# Reading the interface of a minibinder for a Succinivibrio PRiA4b ORF-3-like protein

The target is a PRiA4b ORF-3-like protein from Succinivibrio, or possibly one domain of it. Its binding site is a largely hydrophobic face of strands, bordered by a loop and a helix.

Target sequence: MQYLLKVSIEDTPLWRLVAIDGKADICHVAKLIALAFDYKKSQYCFIINNQKFSAGIDGETTSLEELKSFDSLALETGSVFNFVNETIGSLRHRVEVMKAEEKLYCLIPSCLVGAGMLPPEDNLTAASISAYYDMEDCPSLNLKDVTNRLREYGSVRKDLEATMSKISAIPFNVKG

Starting 64-residue binder: MTKEEMIEAGLEYAREALRKGHLKAIVDQKHFFDLPYKMAKQNGGDLSDFIDVQMEVKKRLEEQ

Backbone model:
């Protein structure tokens, strides 16, 4: 499936409409969302139907659970869930699936439309983000720059099978 | 404006760009088609409507 996700930082006017491929793993999608806002290296999770799904650290993971496809979450058009940037004041994002279809008529990944830019400071809160948005000299969001960051990172993980093999090589207890 | 009126406006925009030689540049950029953003600024429309319009304009342009 291909998805259009509206990702809004709660209690702020900032949002992004992001097109992603559901074949991408959960950790990869989390990084694409982070790139749409240009977050610094952070730890992420999704909260879906009150269940937490860890989503790696800036695209890196040692967990096979985080490498399951985004499709495995079985999200539909109209689904609403949360994305959390756990490192930056636990910034919570409302994510709405605007479309979930086998084919979107847009290039993937893309940021199609959005509003606002993050302030350049390290300590981000909903209050500081909203105050920056209201400043007269707040720069305008450049959607081409956002989409370029997403496409540089890619629609899917380049070496998913290699990454899974390295994680699966970690020894585990064998019963009996 | 209705979704069909927005689709027609987007196609008219593309036809004028083709007449001026710009349509290939829009298609070749591969980043996004910014029609829903322009329509949102002009019409105050629902984001879902603009998504539908963008997808349909892009679809019709690909099928030419």
């Amino acid at each position: 499936m291909q998805y259009l996700l509206k990702v809004s930082i709660e209690d702020t006017p900032l949002w992004r409409l992001v097109a992603i491929d559901g074949k991408a793993d959960i950790c990869h999608v989390a990084k694409l969302i982070a790139l749409a806002f240009d977050y610094k290296k952070s730890q992420y999770c999704f909260i879906i139907n009150n269940q937490k799904f860890s989503a790696g650290i800036d695209g890196e993971t040692t967990s096979l659970e985080e490498l399951k496809s985004f499709d495995s979450l079985a999200l539909e058009t109209g689904s609403v869930f949360n994305f959390v940037n756990e490192t930056i004041g636990s910034l919570r994002h409302r994510v709405e699936v605007m479309k979930a279809e086998e084919k979107l008529y847009c290039l993937i990944p893309s940021c199609l439309v959005g509003a606002g830019m993050l302030p350049p400071e390290d300590n981000l809160t909903a209050a500081s983000i909203s105050a920056y948005y209201d400043m007269e000299d707040c720069p305008s969001l450049n959607l081409k720059d956002v989409t370029n960051r997403l496409r540089e990172y890619g629609s899917v993980r380049k070496d998913l099978e290699a990454t899974m093999s390295k994680i699966s090589a970690i020894p585990f207890n064998v019963k009996g | 404006m209705t979704k069909e009126e927005m689709i027609e406006a987007g196609l008219e925009y593309a036809r004028e760009a083709l007449r001026k030689g710009h349509l290939k540049a829009i298609v070749d950029q591969k980043h996004f088609f910014d029609l829903p953003y322009k329509m949102a600024k002009q019409n105050g429309g629902d984001l879902s409507d603009f998504i539908d319009v963008q997808m349909e304009v892009k679809k019709r342009l690909e099928e030419q």

All structures here are computer models, and all binding effects are predicted from them rather than measured.

At the outset, the binder's helix 3 lays Leu47 and Ile51 on the target's strands, pairs Asp52 with target Lys99, and gathers Met55, Lys58, Lys59 and Glu62 around Tyr105 in the target's loop. From helix 2, binder Tyr37 meets target Val113. Each step edits the parent sequence, meaning the best design so far.

## Step 1: F32Y/E62L

Applied to this binder, F32Y/E62L is predicted to be detrimental to binding. In the parent, Phe32 only grazes target Leu112, while Glu62 rests against target Tyr105. The variant has no reliable placement on the target. Losing an acid near target Lys103 may matter, but so may the hydroxyl added at position 32. The parent sequence stays.

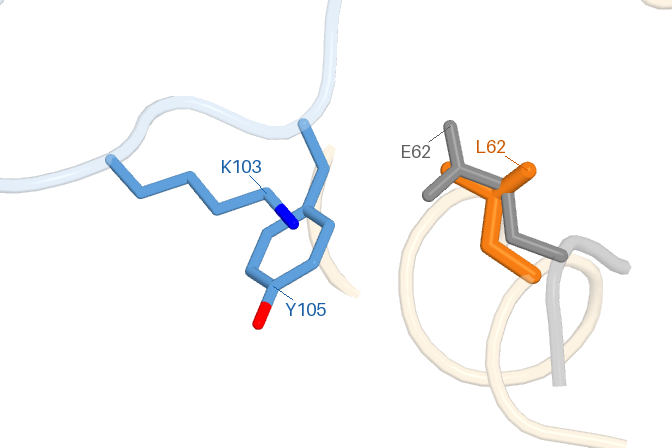
E62L near target Lys103 and Tyr105, with the old side chain gray, the new one orange and target residues blue. The close-ups each come from a single predicted structure, whose polar contacts are dashed; a bond that most other predictions lack is treated as absent in the text.

## Step 2: Q54R

Against the target, Q54R makes for a worse predicted binder. Gln54, on helix 3, has no lasting target contact, and with the longer, positively charged arginine the complex cannot be modelled with confidence. The contacts do not explain why, and the edit is dropped.

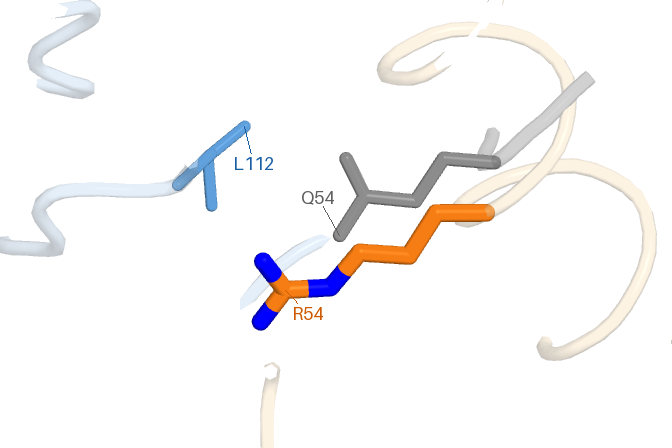
Q54R near target Leu112, with the variant laid onto the parent's pose.

## Step 3: K30E

Relative to the parent sequence, K30E is predicted to benefit binding. Lys30 on helix 2 has no steady partner, whereas Glu30 lies against target Lys144, and binder Tyr37 also gains target Trp15. Reversing the charge beside a lysine plausibly relieves repulsion, although no salt bridge appears. The variant becomes the parent sequence.

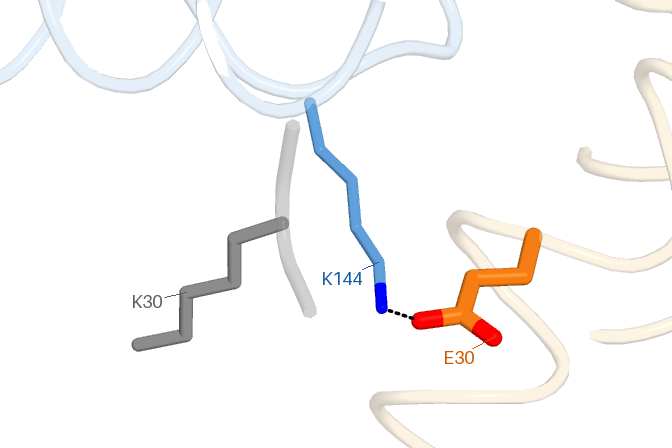
K30E beside target Lys144, with the old binder laid onto the new pose.

## Step 4: V27I/D34E

Here V27I/D34E raises predicted binding. Each edit adds one carbon to a helix 2 residue that lacked steady contact: Ile27 now reaches target Leu107, and Glu34 reaches target Leu143. Binder Phe33 gains target Cys106, while binder Phe50 loses target Val113. The extra reach probably helps, though neither edit can be credited separately. Both are kept.

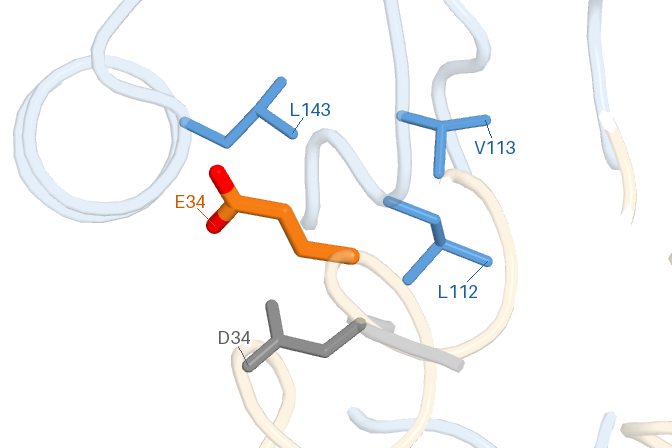
D34E with target Leu112, Val113 and Leu143.

## Step 5: E30Q/F33N/Q54R

Of the parent sequence and the E30Q/F33N/Q54R variant, the better predicted binder is the variant. Glu30 no longer has a steady contact, and Gln30 makes none. The smaller Asn33 keeps target Leu112 but gives up Cys106. Arg54 takes up that cysteine and hydrogen-bonds to the backbone of target Tyr105. Binder Leu47 gains target Leu17, and Phe50 regains target Val113.

Q54R alone was unfavorable in step 2, so its effect seems to depend on context; perhaps shrinking residue 33 makes room for it. All three edits carry forward.

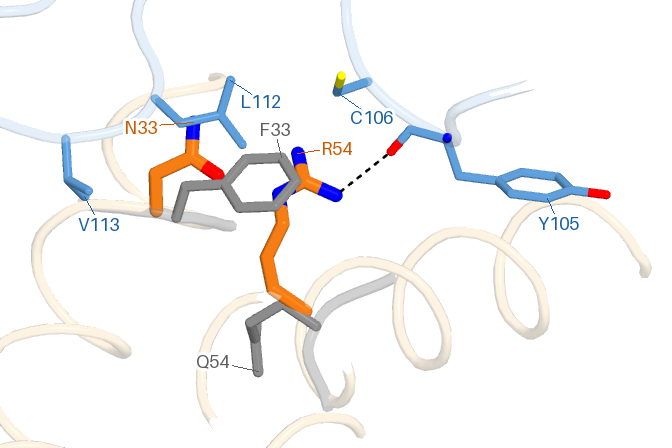
F33N/Q54R with target Tyr105, Cys106, Leu112 and Val113.

## Step 6: D52Q/R54N

Applied to this binder, D52Q/R54N is predicted to be strongly detrimental. Neutral glutamine cannot reproduce Asp52's salt bridge to target Lys99, and asparagine is probably too short for Arg54's hydrogen bond to the target loop. No dependable binding mode emerges, and either loss could be responsible. The parent stands.

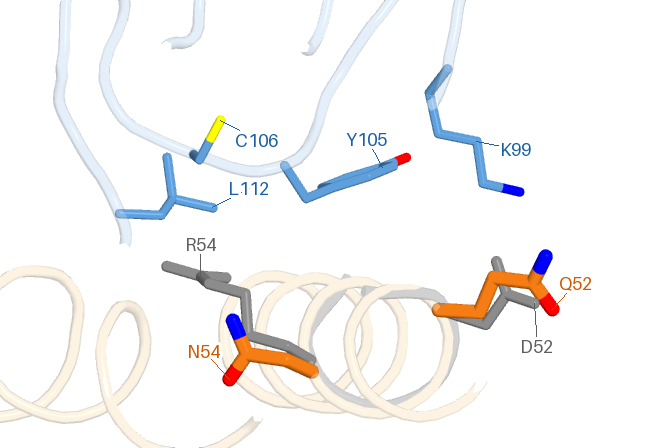
D52Q/R54N laid onto the parent's pose, with target Lys99, Tyr105, Cys106 and Leu112.

## Step 7: Q29N/I51A

Against the target, Q29N/I51A makes for a far worse predicted binder. Gln29 only brushes target Leu107, but Ile51 nestles among target Leu4, Leu17, Met98 and Lys99. The variant's placement is uncertain. Alanine would leave a gap in that hydrophobic cluster, making it the likelier cause, though it is not tested alone. Neither edit is kept.

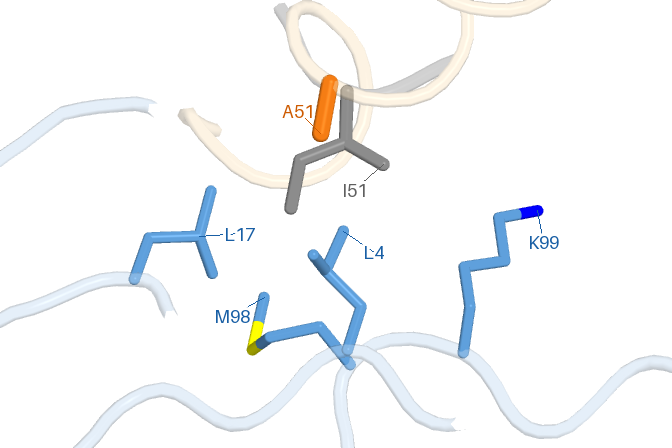
I51A laid onto the parent's pose, with target Leu4, Leu17, Met98 and Lys99.

## Step 8: N33W/K59W

Relative to the parent sequence, N33W/K59W is predicted to be highly detrimental. Asn33 lies against target Leu112 and Lys59 against target Tyr105. With bulky tryptophans at both positions, the binder finds no convincing fit. Crowding at either site is possible, and the pair is discarded.

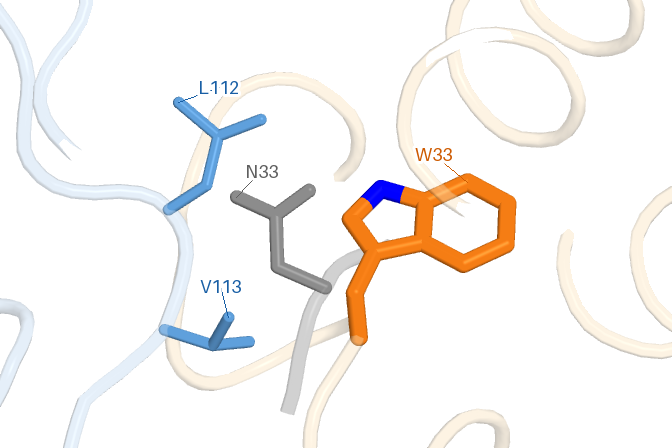
N33W laid onto the parent's pose, with target Leu112 and Val113.

## Step 9: I51L/D52Q

Here I51L/D52Q sharply lowers predicted binding. Leucine keeps Ile51's size but branches differently against the target's strands, while glutamine again removes the charge that pairs with target Lys99. No trustworthy complex results. Sharing D52Q with step 6 casts suspicion on that edit without isolating it. The parent is unchanged.

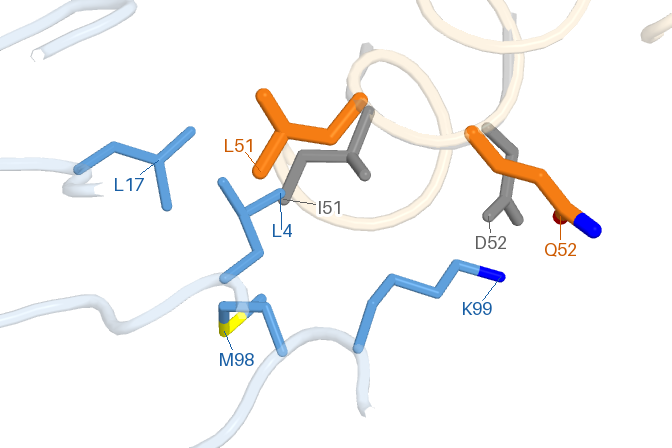
I51L/D52Q laid onto the parent's pose, with target Leu4, Leu17, Met98 and Lys99.

## Step 10: K59W

Of the parent sequence and the K59W variant, the parent is by far the better predicted binder, and it stays. Lys59's flexible chain lies along target Tyr105, whereas tryptophan leaves the binder without a reliable placement. A rigid ring may fit poorly here, or the lost charge may matter near target Glu101. This edit alone could account for step 8.

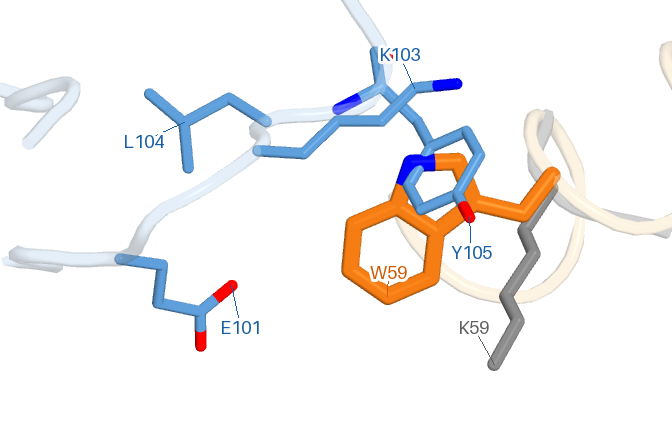
K59W laid onto the parent's pose, with target Glu101, Lys103, Leu104 and Tyr105.

## Step 11: N33Y/E63R

Applied to this binder, N33Y/E63R is predicted to be very detrimental. Tyrosine puts a ring where Asn33 meets target Leu112, and arginine reverses the charge of Glu63, which just skims target Tyr105. The modelled complex becomes uncertain. Bulk or charge could be responsible, and both edits are dropped.

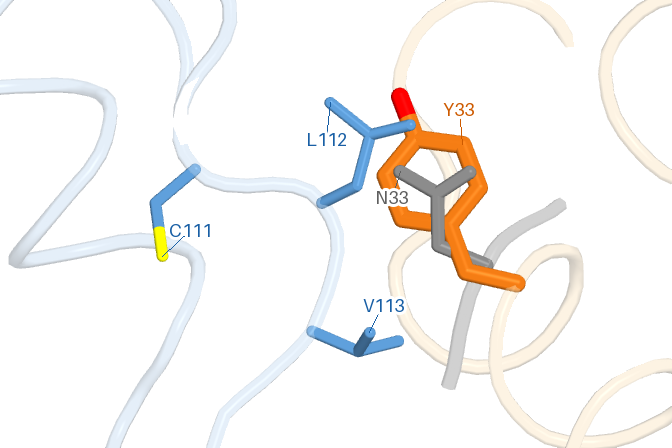
N33Y laid onto the parent's pose, with target Cys111, Leu112 and Val113.

## Step 12: K59F

Against the target, K59F makes for a much worse predicted binder. Phenylalanine might seem a natural partner for target Tyr105, yet replacing the lysine that touches it again yields no credible docking. With step 10, this suggests that position 59 needs flexibility or positive charge more than a ring. Lys59 remains.

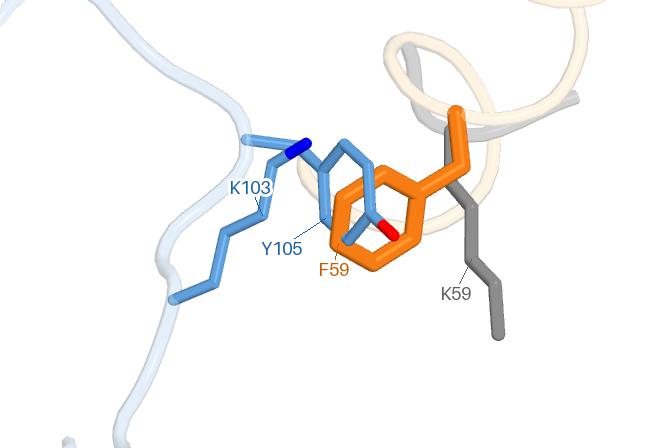
K59F laid onto the parent's pose, with target Lys103 and Tyr105.

## Step 13: L47Q/D52E

Relative to the parent sequence, L47Q/D52E is predicted to be severely detrimental. Leu47 sits among target Lys6, Trp15, Leu17 and Met98, where burying a polar amide would probably be costly. Glu52 keeps the charge that pairs with target Lys99 but changes its reach. With no reliable model of the variant, the effects cannot be separated. The parent stays.

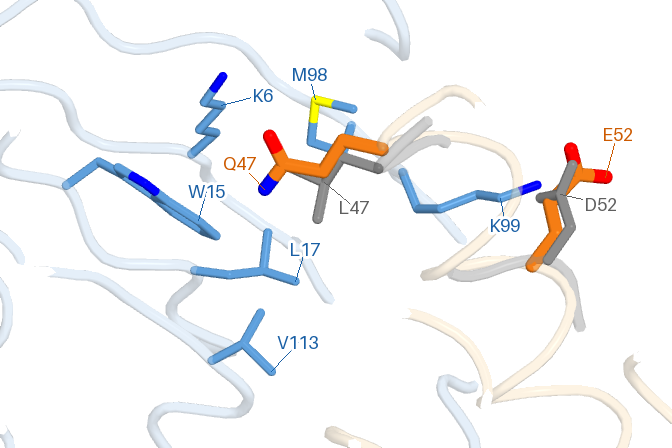
L47Q/D52E laid onto the parent's pose, with target Lys6, Trp15, Leu17, Met98, Lys99 and Val113.

## Step 14: H31E/L35Y/M55D

Here H31E/L35Y/M55D greatly lowers predicted binding. Positions 31 and 35 make no steady target contact before or after. Met55 touches target Tyr105 and Cys106; Asp55 keeps the tyrosine, loses the cysteine and takes over the salt bridge to target Lys99 from Asp52. Binder Asp28 also pairs with target Arg151, and Arg54 meets target Leu112. These gains may not repay the loss of methionine's hydrophobic contact, though the other edits could contribute. None is kept.

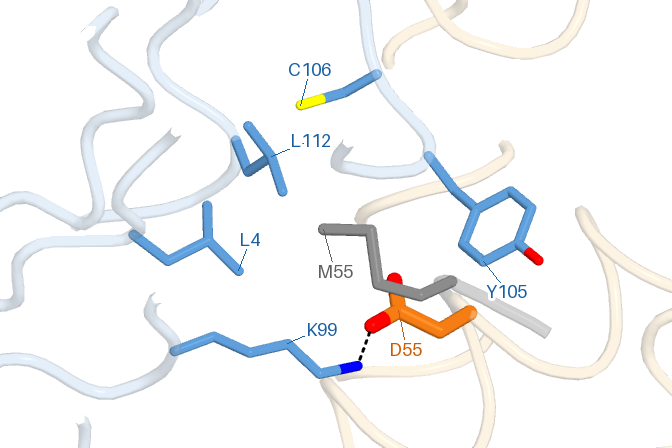
M55D with target Leu4, Lys99, Tyr105, Cys106 and Leu112.

## Step 15: A40V/K58V

Of the parent sequence and the A40V/K58V variant, the variant is the better predicted binder. Position 40 on helix 2 has no steady target contact as either residue, and Val58 touches target Tyr105 just as Lys58 did. The contacts therefore do not explain the gain, although a compact nonpolar group may suit the ring. Both edits enter the parent sequence.

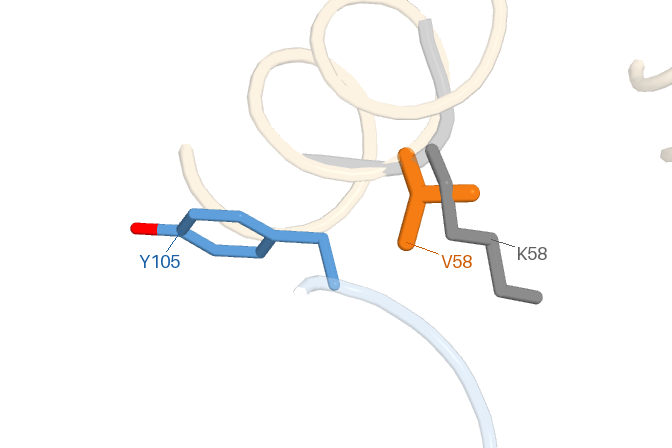
K58V beside target Tyr105.

## Step 16: N33F/R54Q/V58A

Applied to this binder, N33F/R54Q/V58A is predicted to be detrimental. Phe33 still meets target Leu112 and Ala58 still meets target Tyr105, but Gln54 loses arginine's backbone hydrogen bond and its contact with target Cys106. The binder shifts, and Gln29 loses the hydrogen bond it makes in the parent to target Leu112's backbone, along with its contact with Leu143. These lost anchors may explain the decline. The parent stands.

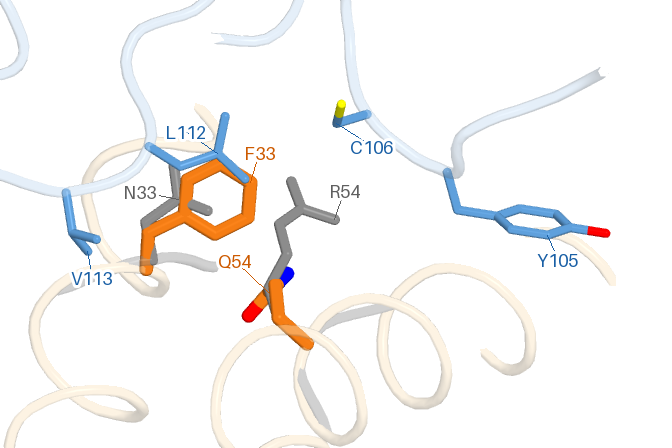
N33F/R54Q with target Tyr105, Cys106, Leu112 and Val113.

## Step 17: I26K/N33F/V58K

Against the target, I26K/N33F/V58K makes for a worse predicted binder. Lys26 reaches target Leu107, which Ile26 did not, and Lys58 retains target Tyr105, but Phe33 loses target Leu112. Helix 2 finds new partners: Ile27 meets target Thr147, Asp28 pairs with target Lys144, and Gln30 hydrogen-bonds to target Leu107's backbone.

Meanwhile, binder Phe50 loses target Leu17, and Gln29 loses the same contacts as in step 16. The shared N33F may be what displaces it. The variant is discarded.

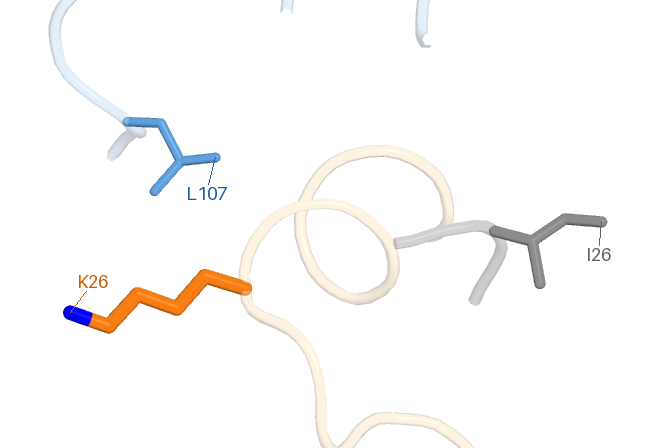
I26K beside target Leu107, with the old binder laid onto the new pose.

## Step 18: S48R/I51L/E62D

Relative to the parent sequence, S48R/I51L/E62D is predicted to weaken binding. Where Ser48 only grazes target Met98, Arg48 lies against it and forms a salt bridge with target Glu96. However, Leu51 loses target Lys99, and binder Phe50 loses target Leu17. The shorter Asp62 keeps Glu62's salt bridge to target Lys103 but leaves Tyr105. The looser fit seems to outweigh the new charge pair, and the parent stays.

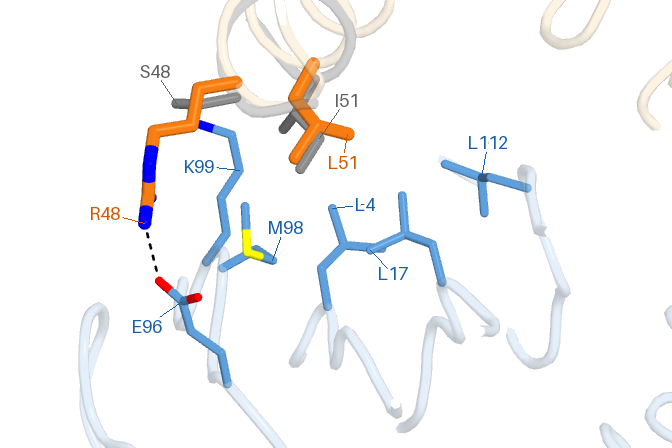
S48R/I51L with target Leu4, Leu17, Glu96, Met98, Lys99 and Leu112.

## Step 19: L47W/K59W/E62D

Here L47W/K59W/E62D lowers predicted binding substantially. Tryptophan may overfill Leu47's niche beside target Trp15 and Met98, while the other edits alter residues touching target Tyr105. No reliable complex emerges. Because K59W was already damaging alone, this says little about its companions. None is kept.

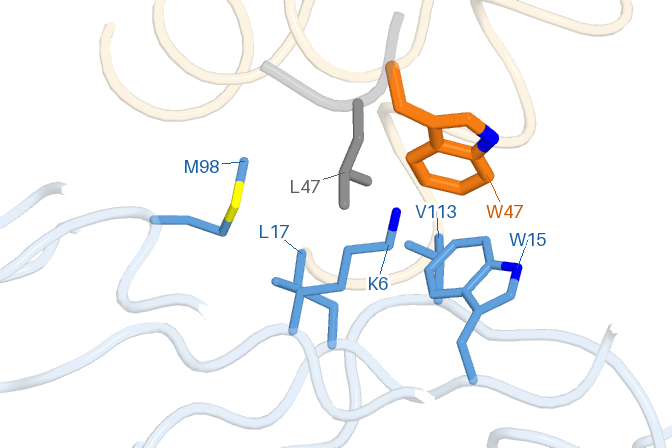
L47W laid onto the parent's pose, with target Lys6, Trp15, Leu17, Met98 and Val113.

## The final design

The best design comes from step 15 and differs from the start by V27I/K30Q/F33N/D34E/A40V/Q54R/K58V. It is predicted to bind far better, with a confidently modelled interface.

Final sequence: MTKEEMIEAGLEYAREALRKGHLKAIIDQQHFNELPYKMVKQNGGDLSDFIDVRMEVVKRLEEQ

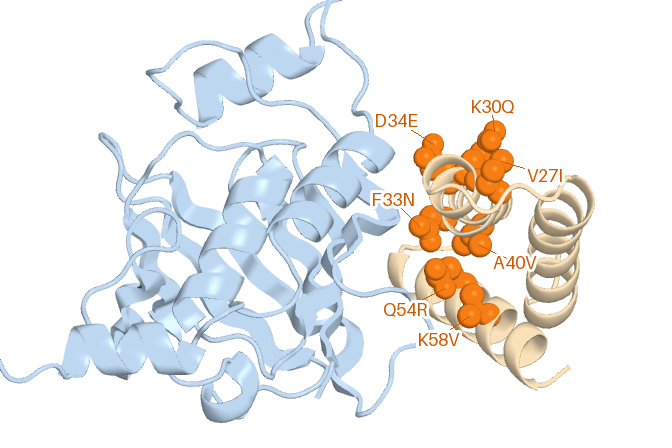
The final complex, with the target pale blue, the binder pale orange and side chains that differ from the start as orange spheres.

## What this target wants from a binder

On the target's strands, the predictions favor a close hydrophobic fit from binder Leu47, Phe50 and Ile51, with Tyr37 covering target Trp15 and Val113 and Asp52 pairing with target Lys99.

Around target Tyr105, they favor nonpolar Met55 and Val58, a flexible Lys59, and a Glu62 long enough to touch the ring while pairing with target Lys103. Arg54 adds a backbone hydrogen bond, though it is favored only alongside other edits. On helix 2, they favor a small polar Asn33 against target Leu112, Gln29 bonded to that residue's backbone, and Glu34 reaching target Leu143.

The clearest thing to avoid is an aromatic residue at binder position 59. Evidence from combined edits also argues against putting a ring back at 33, replacing Leu47, Ile51 or Asp52, and placing an acid at 55. In these predictions, a new salt bridge is a poor trade when it comes with the loss of established contacts.